User: What surface does this 94-residue minibinder cover on its target, a MarR family transcriptional regulator from Acidobacteriota?

Target: MDKDQKIEAIFHDIRRIVRALELYSKEVDVKFNLTAPQLWALWELGKEGALSLKELSARIQLHPSTVVGVVDRLESKGLVTRKTDTVDRRRVKLSLTAAGRALRKKAPHPAQGRLLLALQEMGDRSVSDIHKALLTLVKAMEAEDVEARFFFSEG

Starting binder: NEVEEKAEKLFDIVNKADNKEYNKIVAKRNKAYQDAKREAKASGLSDEEKEKVLKKEFGKADAVFRKAKAKLDKKYAKDWASVPRLYEIAEALQ

Advisor: Its two helices cover a lysine- and arginine-rich patch formed by target residues 32–34, 72–79 and 97–106. All structures and outcomes here are computed predictions, unverified by measurement. Each variant is compared with the reference, the best design so far.

User: Is p.Asp73Phe + p.Trp80Glu worth making in the binder?

Advisor: Probably not; binding is predicted to fall sharply. Binder Trp80 rests against target Ser76 and Lys77, which binder Asp73 only approaches at the edge, brushing Ser76 and Arg73. The variant has no reliable bound arrangement. Losing the broad tryptophan ring is a plausible cause, though the phenylalanine may contribute.

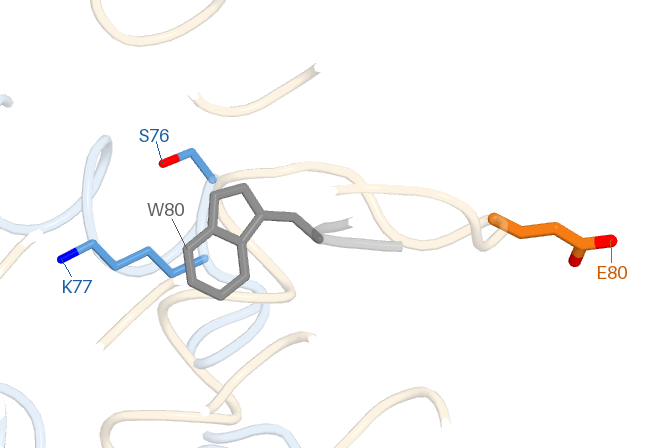
p.Trp80Glu overlaid on the reference pose by target Ser76 and Lys77, with old side chains gray, new ones orange and target residues blue. These views use one predicted model apiece and draw its polar contacts as dashes; the description keeps to bonds found in a majority of the models.

User: Does p.Glu4Arg + p.Glu8Gln reduce the hold on the target?

Advisor: Yes, the predicted hold is reduced. Binder Glu8 forms a salt bridge with target Lys106, which neutral glutamine only grazes. Arg4 loses Glu4's faint contact with target Ala102. Both mutations make the binder more positive, which probably suits this basic patch poorly.

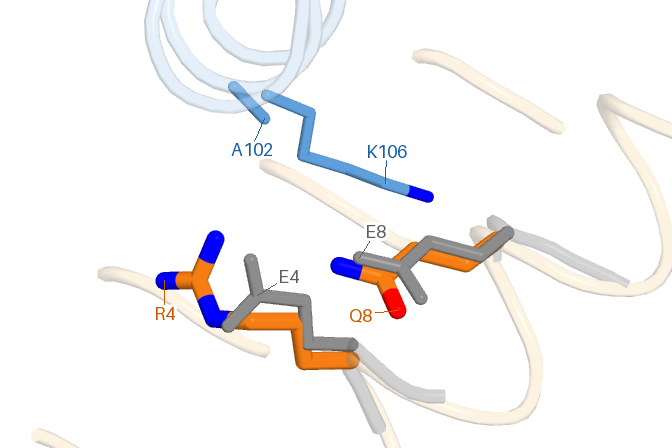
p.Glu4Arg and p.Glu8Gln near target Ala102 and Lys106.

User: True or false: p.Phe11Val + p.Glu88Leu binds about as well as the reference.

Advisor: False; predicted binding is far worse, with no dependable placement. Binder Phe11 nestles against target Leu79 and Leu103, while Glu88 hardly reaches target Ala98. Valine may be too short to cover the leucines, but the mutations are not separated.

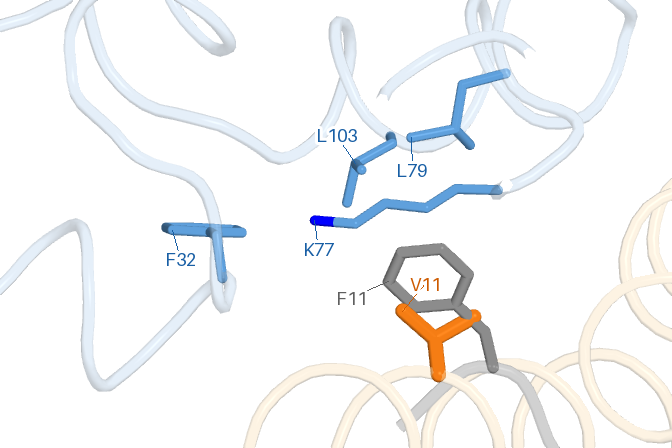
p.Phe11Val among target Phe32, Lys77, Leu79 and Leu103.

User: Would p.Tyr22Thr + p.Glu88Leu leave binding unaffected?

Advisor: No, predicted binding drops steeply, and the model cannot settle the binder in place. Binder Tyr22 lies against target Arg73, and threonine has no ring to offer the arginine. However, Leu88 appears in both this variant and the last, so it could contribute to both losses.

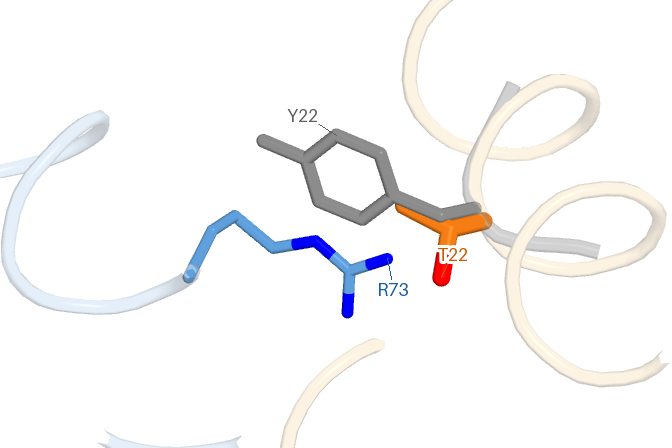
p.Tyr22Thr overlaid on the reference pose beside target Arg73.

User: Is p.Asn19Asp + p.Glu91Asp beneficial for engaging the target?

Advisor: No, it is predicted to be very detrimental, leaving the docking uncertain. Binder Asn19 hydrogen-bonds to target Arg73, Lys77 and the Asn33 backbone; aspartate cannot donate a hydrogen bond as the amide does. Binder Glu91 touches target Ala98 and pairs with Arg101, which a shorter acid may struggle to reach.

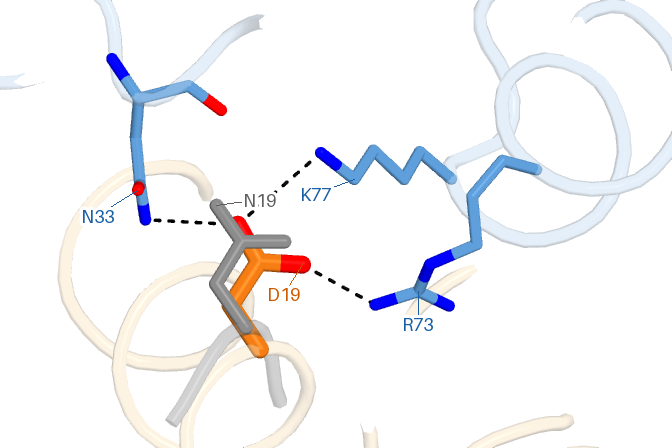
p.Asn19Asp near target Asn33, Arg73 and Lys77.

User: I'm thinking about p.Asp18Ser + p.Tyr22Arg. Worth it?

Advisor: Probably not; a large fall in binding is predicted, without a convincing complex. Both binder residues engage target Arg73, Asp18 through a salt bridge and Tyr22 through packing. The variant removes the acid and puts a positive charge where the ring was, possibly repelling that arginine.

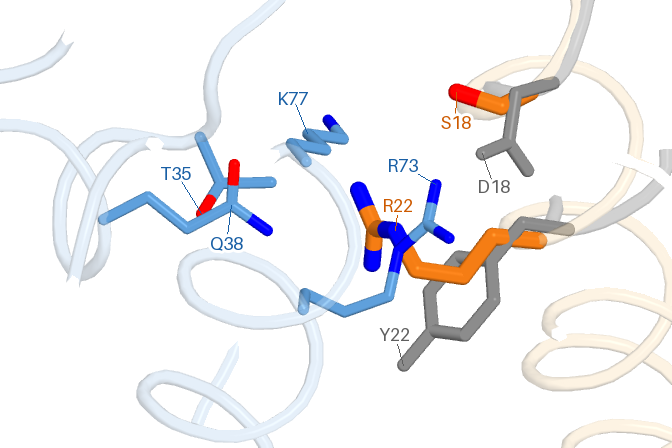
p.Asp18Ser and p.Tyr22Arg overlaid on the reference pose near target Thr35, Gln38, Arg73 and Lys77.

User: Does p.Glu8Trp + p.Asp18Ser loosen the hold?

Advisor: No, the predicted hold is about the same, and the reference stays. Two salt bridges go, but binder Trp8 spreads over target Phe32, Leu103 and Lys106, and Ser18 hydrogen-bonds to target Arg73. Binder Asn19 adds contacts with target Asn33, and binder Lys69 hydrogen-bonds to target Ser76. These gains may offset the losses. Serine's tolerance here points toward Arg22 as the previous variant's problem.

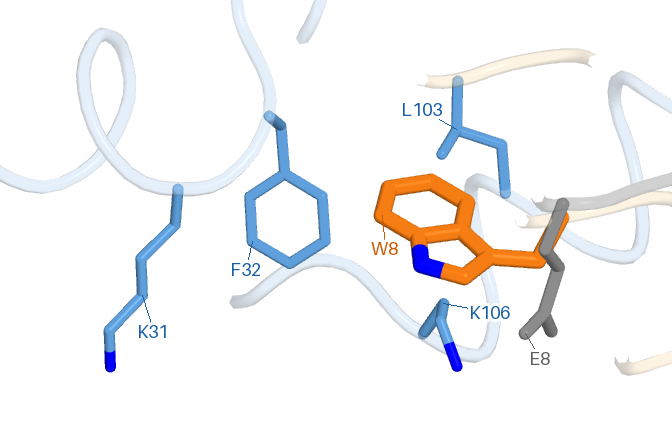
p.Glu8Trp beside target Lys31, Phe32, Leu103 and Lys106.

User: Claim: p.Asn19Arg + p.Tyr87Asp and the reference bind about equally.

Advisor: False; the variant is predicted to bind far worse and finds no clear seat. Arginine replaces binder Asn19's compact amide beside two positive target residues, Arg73 and Lys77. Aspartate removes the binder ring covering target Ala98, Ala99 and Ala102. Either could be damaging.

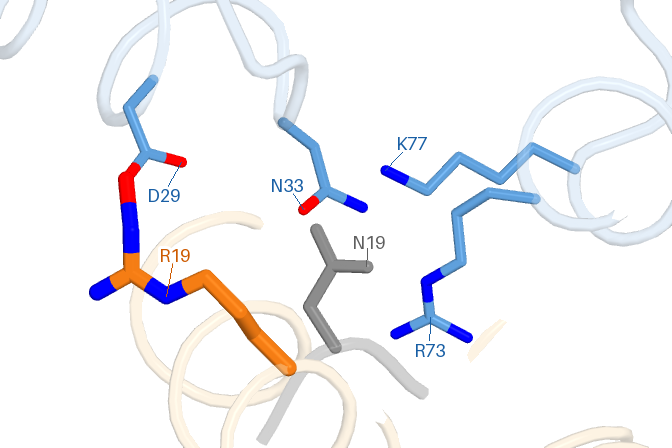
p.Asn19Arg near target Asp29, Asn33, Arg73 and Lys77.

User: Is it true that p.Pro84Asn + p.Tyr87Arg leaves binding unchanged?

Advisor: No, predicted binding falls heavily, and the placement becomes unreliable. Binder Pro84 sits against target Gly78, and Tyr87 against the three alanines. Such small residues offer little to polar side chains, so an amide and a charge probably match them badly.

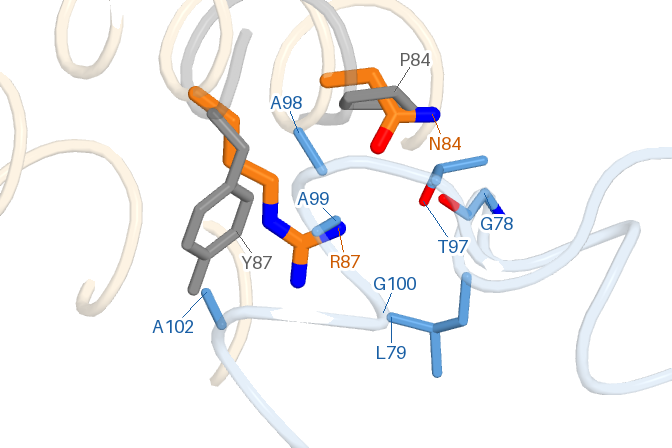
p.Pro84Asn and p.Tyr87Arg overlaid on the reference pose near target Gly78, Thr97, Ala98, Ala99 and Ala102.

User: Can p.Asn15Arg + p.Tyr22Trp be regarded as beneficial?

Advisor: No, it is predicted to be strongly detrimental, with no trustworthy docking. Binder Asn15 hydrogen-bonds to target Lys77 and the backbone of Phe32 and Asn33, a close fit that a long arginine is unlikely to reproduce. Trp22 keeps a ring for target Arg73, but whether it fits is unresolved.

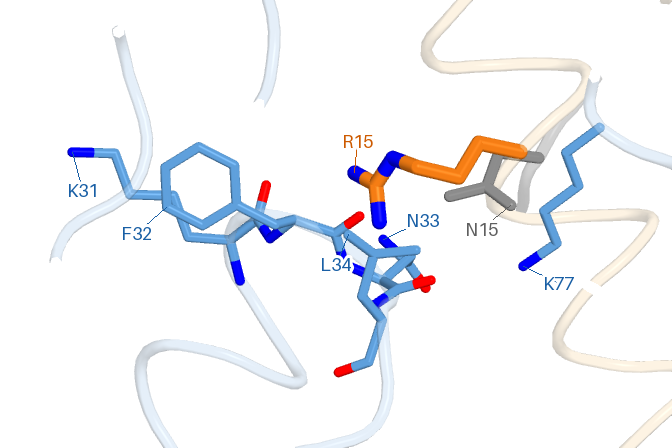
p.Asn15Arg overlaid on the reference pose near target Phe32, Asn33, Leu34 and Lys77.

User: Would p.Phe11Leu + p.Asn15Leu be worthwhile?

Advisor: Probably not; binding is expected to fall greatly, and no clear complex emerges. Binder Leu15 cannot make asparagine's side-chain hydrogen bonds, and Leu11 offers target Leu79 and Leu103 less surface than phenylalanine. Their shares of the loss are unknown.

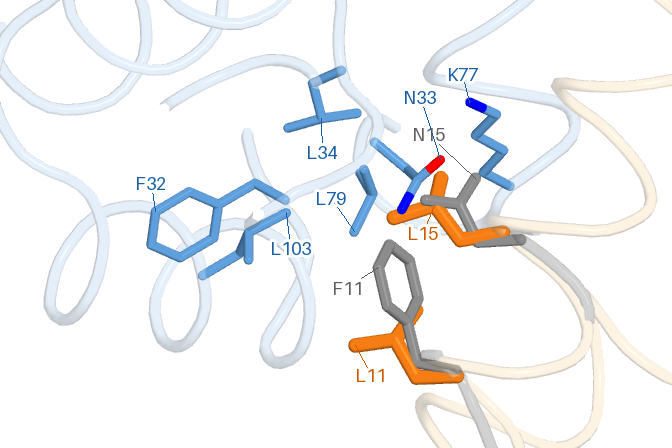
p.Phe11Leu and p.Asn15Leu overlaid on the reference pose near target Phe32, Asn33, Lys77, Leu79 and Leu103.

User: Does p.Glu88Phe + p.Glu91Pro weaken the hold?

Advisor: Yes, the predicted hold is much weaker and the binder's position uncertain. Proline removes the salt bridge to target Arg101 and may distort the end of the binder's second helix. Phe88 adds bulk where glutamate only skims target Ala98.

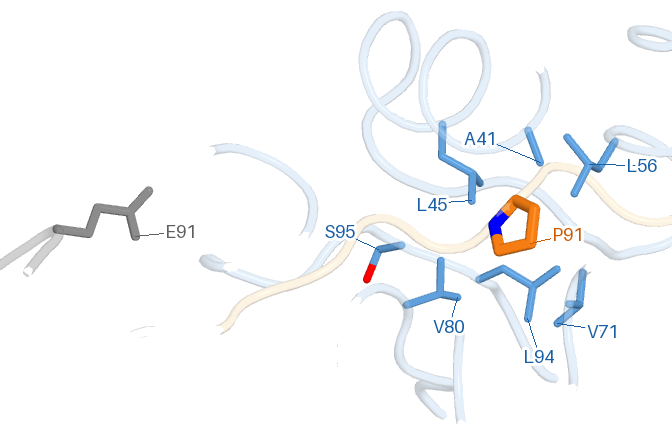
p.Glu91Pro overlaid on the reference pose, with target residues including Leu45, Val80, Leu94 and Ser95.

User: True or false: p.Glu88Gln + p.Glu91Thr roughly matches the reference.

Advisor: False; predicted binding is worse, although the binder stays docked. Gln88 skims target Ala98 as before, while Thr91 loses steady contact with both Ala98 and Arg101. The missing salt bridge is the likelier cause.

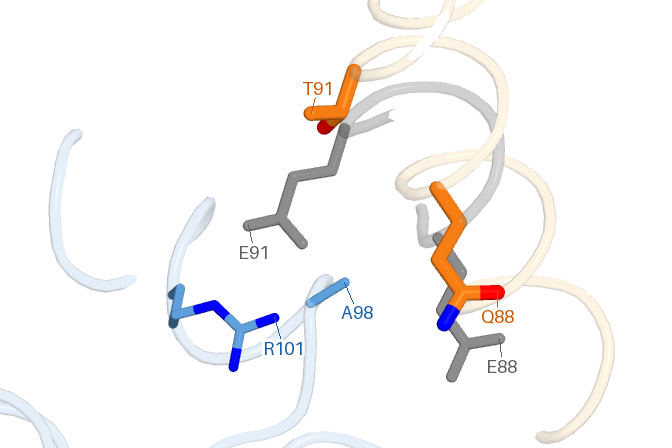
p.Glu88Gln and p.Glu91Thr beside target Ala98 and Arg101.

User: Would binding be unaffected by p.Asp73Gln + p.Tyr76Phe?

Advisor: No, predicted binding rises, and this becomes the reference. Binder Gln73 settles against target Ser76, which the shorter aspartate scarcely reaches. Binder residue 76 has no steady target contact with either ring, so the contacts do not explain any part it plays.

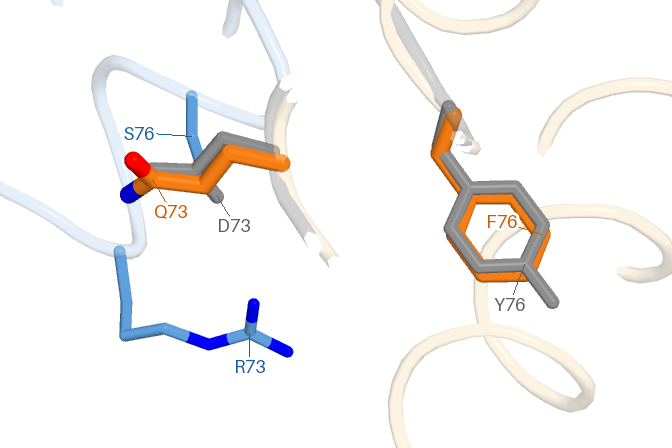
p.Asp73Gln and p.Tyr76Phe with target Arg73 and Ser76.

User: On that reference, does p.Glu8Asp + p.Asn19Asp benefit engagement?

Advisor: No, it is predicted to be detrimental. Binder Asp8 keeps the salt bridge to target Lys106, and Glu4 adds another. Binder Asp19 pairs with target Arg73 and Lys77 and still contacts Asn33, but loses the bond to its backbone. Binder Asn15 also loses its bond to the target's Phe32 backbone. Those backbone bonds may be worth more than extra charge pairs.

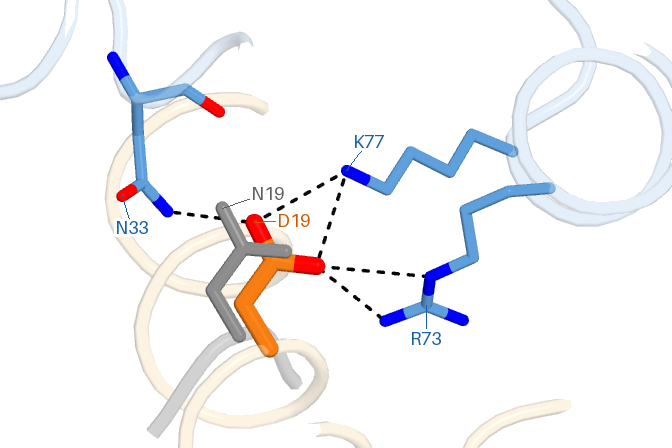
p.Asn19Asp with target Asn33, Arg73 and Lys77.

User: What about p.Pro84Leu + p.Tyr87Phe? Worth it?

Advisor: Probably, yes. A gain in binding is predicted, and both mutations are kept. Binder Leu84 leans on target Thr97, whereas proline meets Gly78. Phe87 still covers target Ala98, Ala99 and Ala102, without the hydroxyl. Nonpolar side chains seem to suit this patch, though neither mutation can be credited alone.

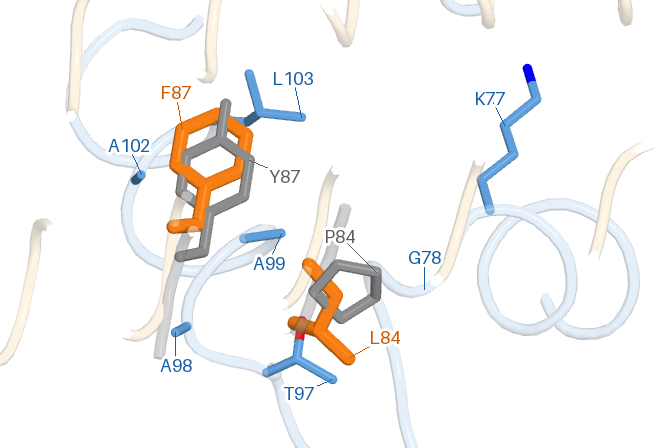
p.Pro84Leu and p.Tyr87Phe near target Gly78, Thr97, Ala98, Ala99 and Ala102.

User: Which design is best overall?

Advisor: The one carrying p.Asp73Gln + p.Tyr76Phe + p.Pro84Leu + p.Tyr87Phe, predicted to bind far better than the start. In its confidently modelled interface, binder Lys69 also pairs with target Asp72, and Glu88 rests on target Ala98.

Final binder: NEVEEKAEKLFDIVNKADNKEYNKIVAKRNKAYQDAKREAKASGLSDEEKEKVLKKEFGKADAVFRKAKAKLQKKFAKDWASVLRLFEIAEALQ

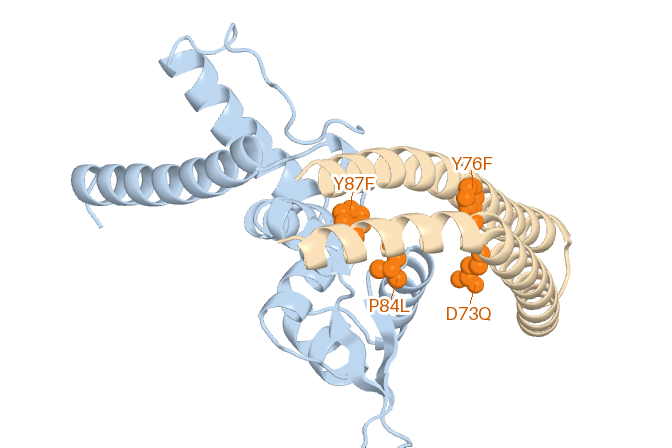
The final complex, with the target pale blue, the binder pale orange and side chains that differ from the start as orange spheres.

User: So what does this target want from a binder?

Advisor: On the binder's first helix, the predictions favor Phe11 against target Leu79 and Leu103, asparagines at 15 and 19 for the target backbone and Lys77, and Tyr22 against target Arg73. Glu8 and Asp18 supply salt bridges, though tryptophan and serine together substitute about equally.

On the second helix, they favor Gln73 and Trp80 over target Ser76, Leu84 against target Thr97, Phe87 over the alanines, and Glu91 reaching target Arg101. Phe76 accompanies Gln73 without a steady contact.

They disfavor shrinking the aromatic contacts, replacing the two asparagines, putting charge over the alanines, adding arginine near the target's positive residues, and shortening or removing the acid at 91. Since every variant changes two residues, each single-position preference remains an inference.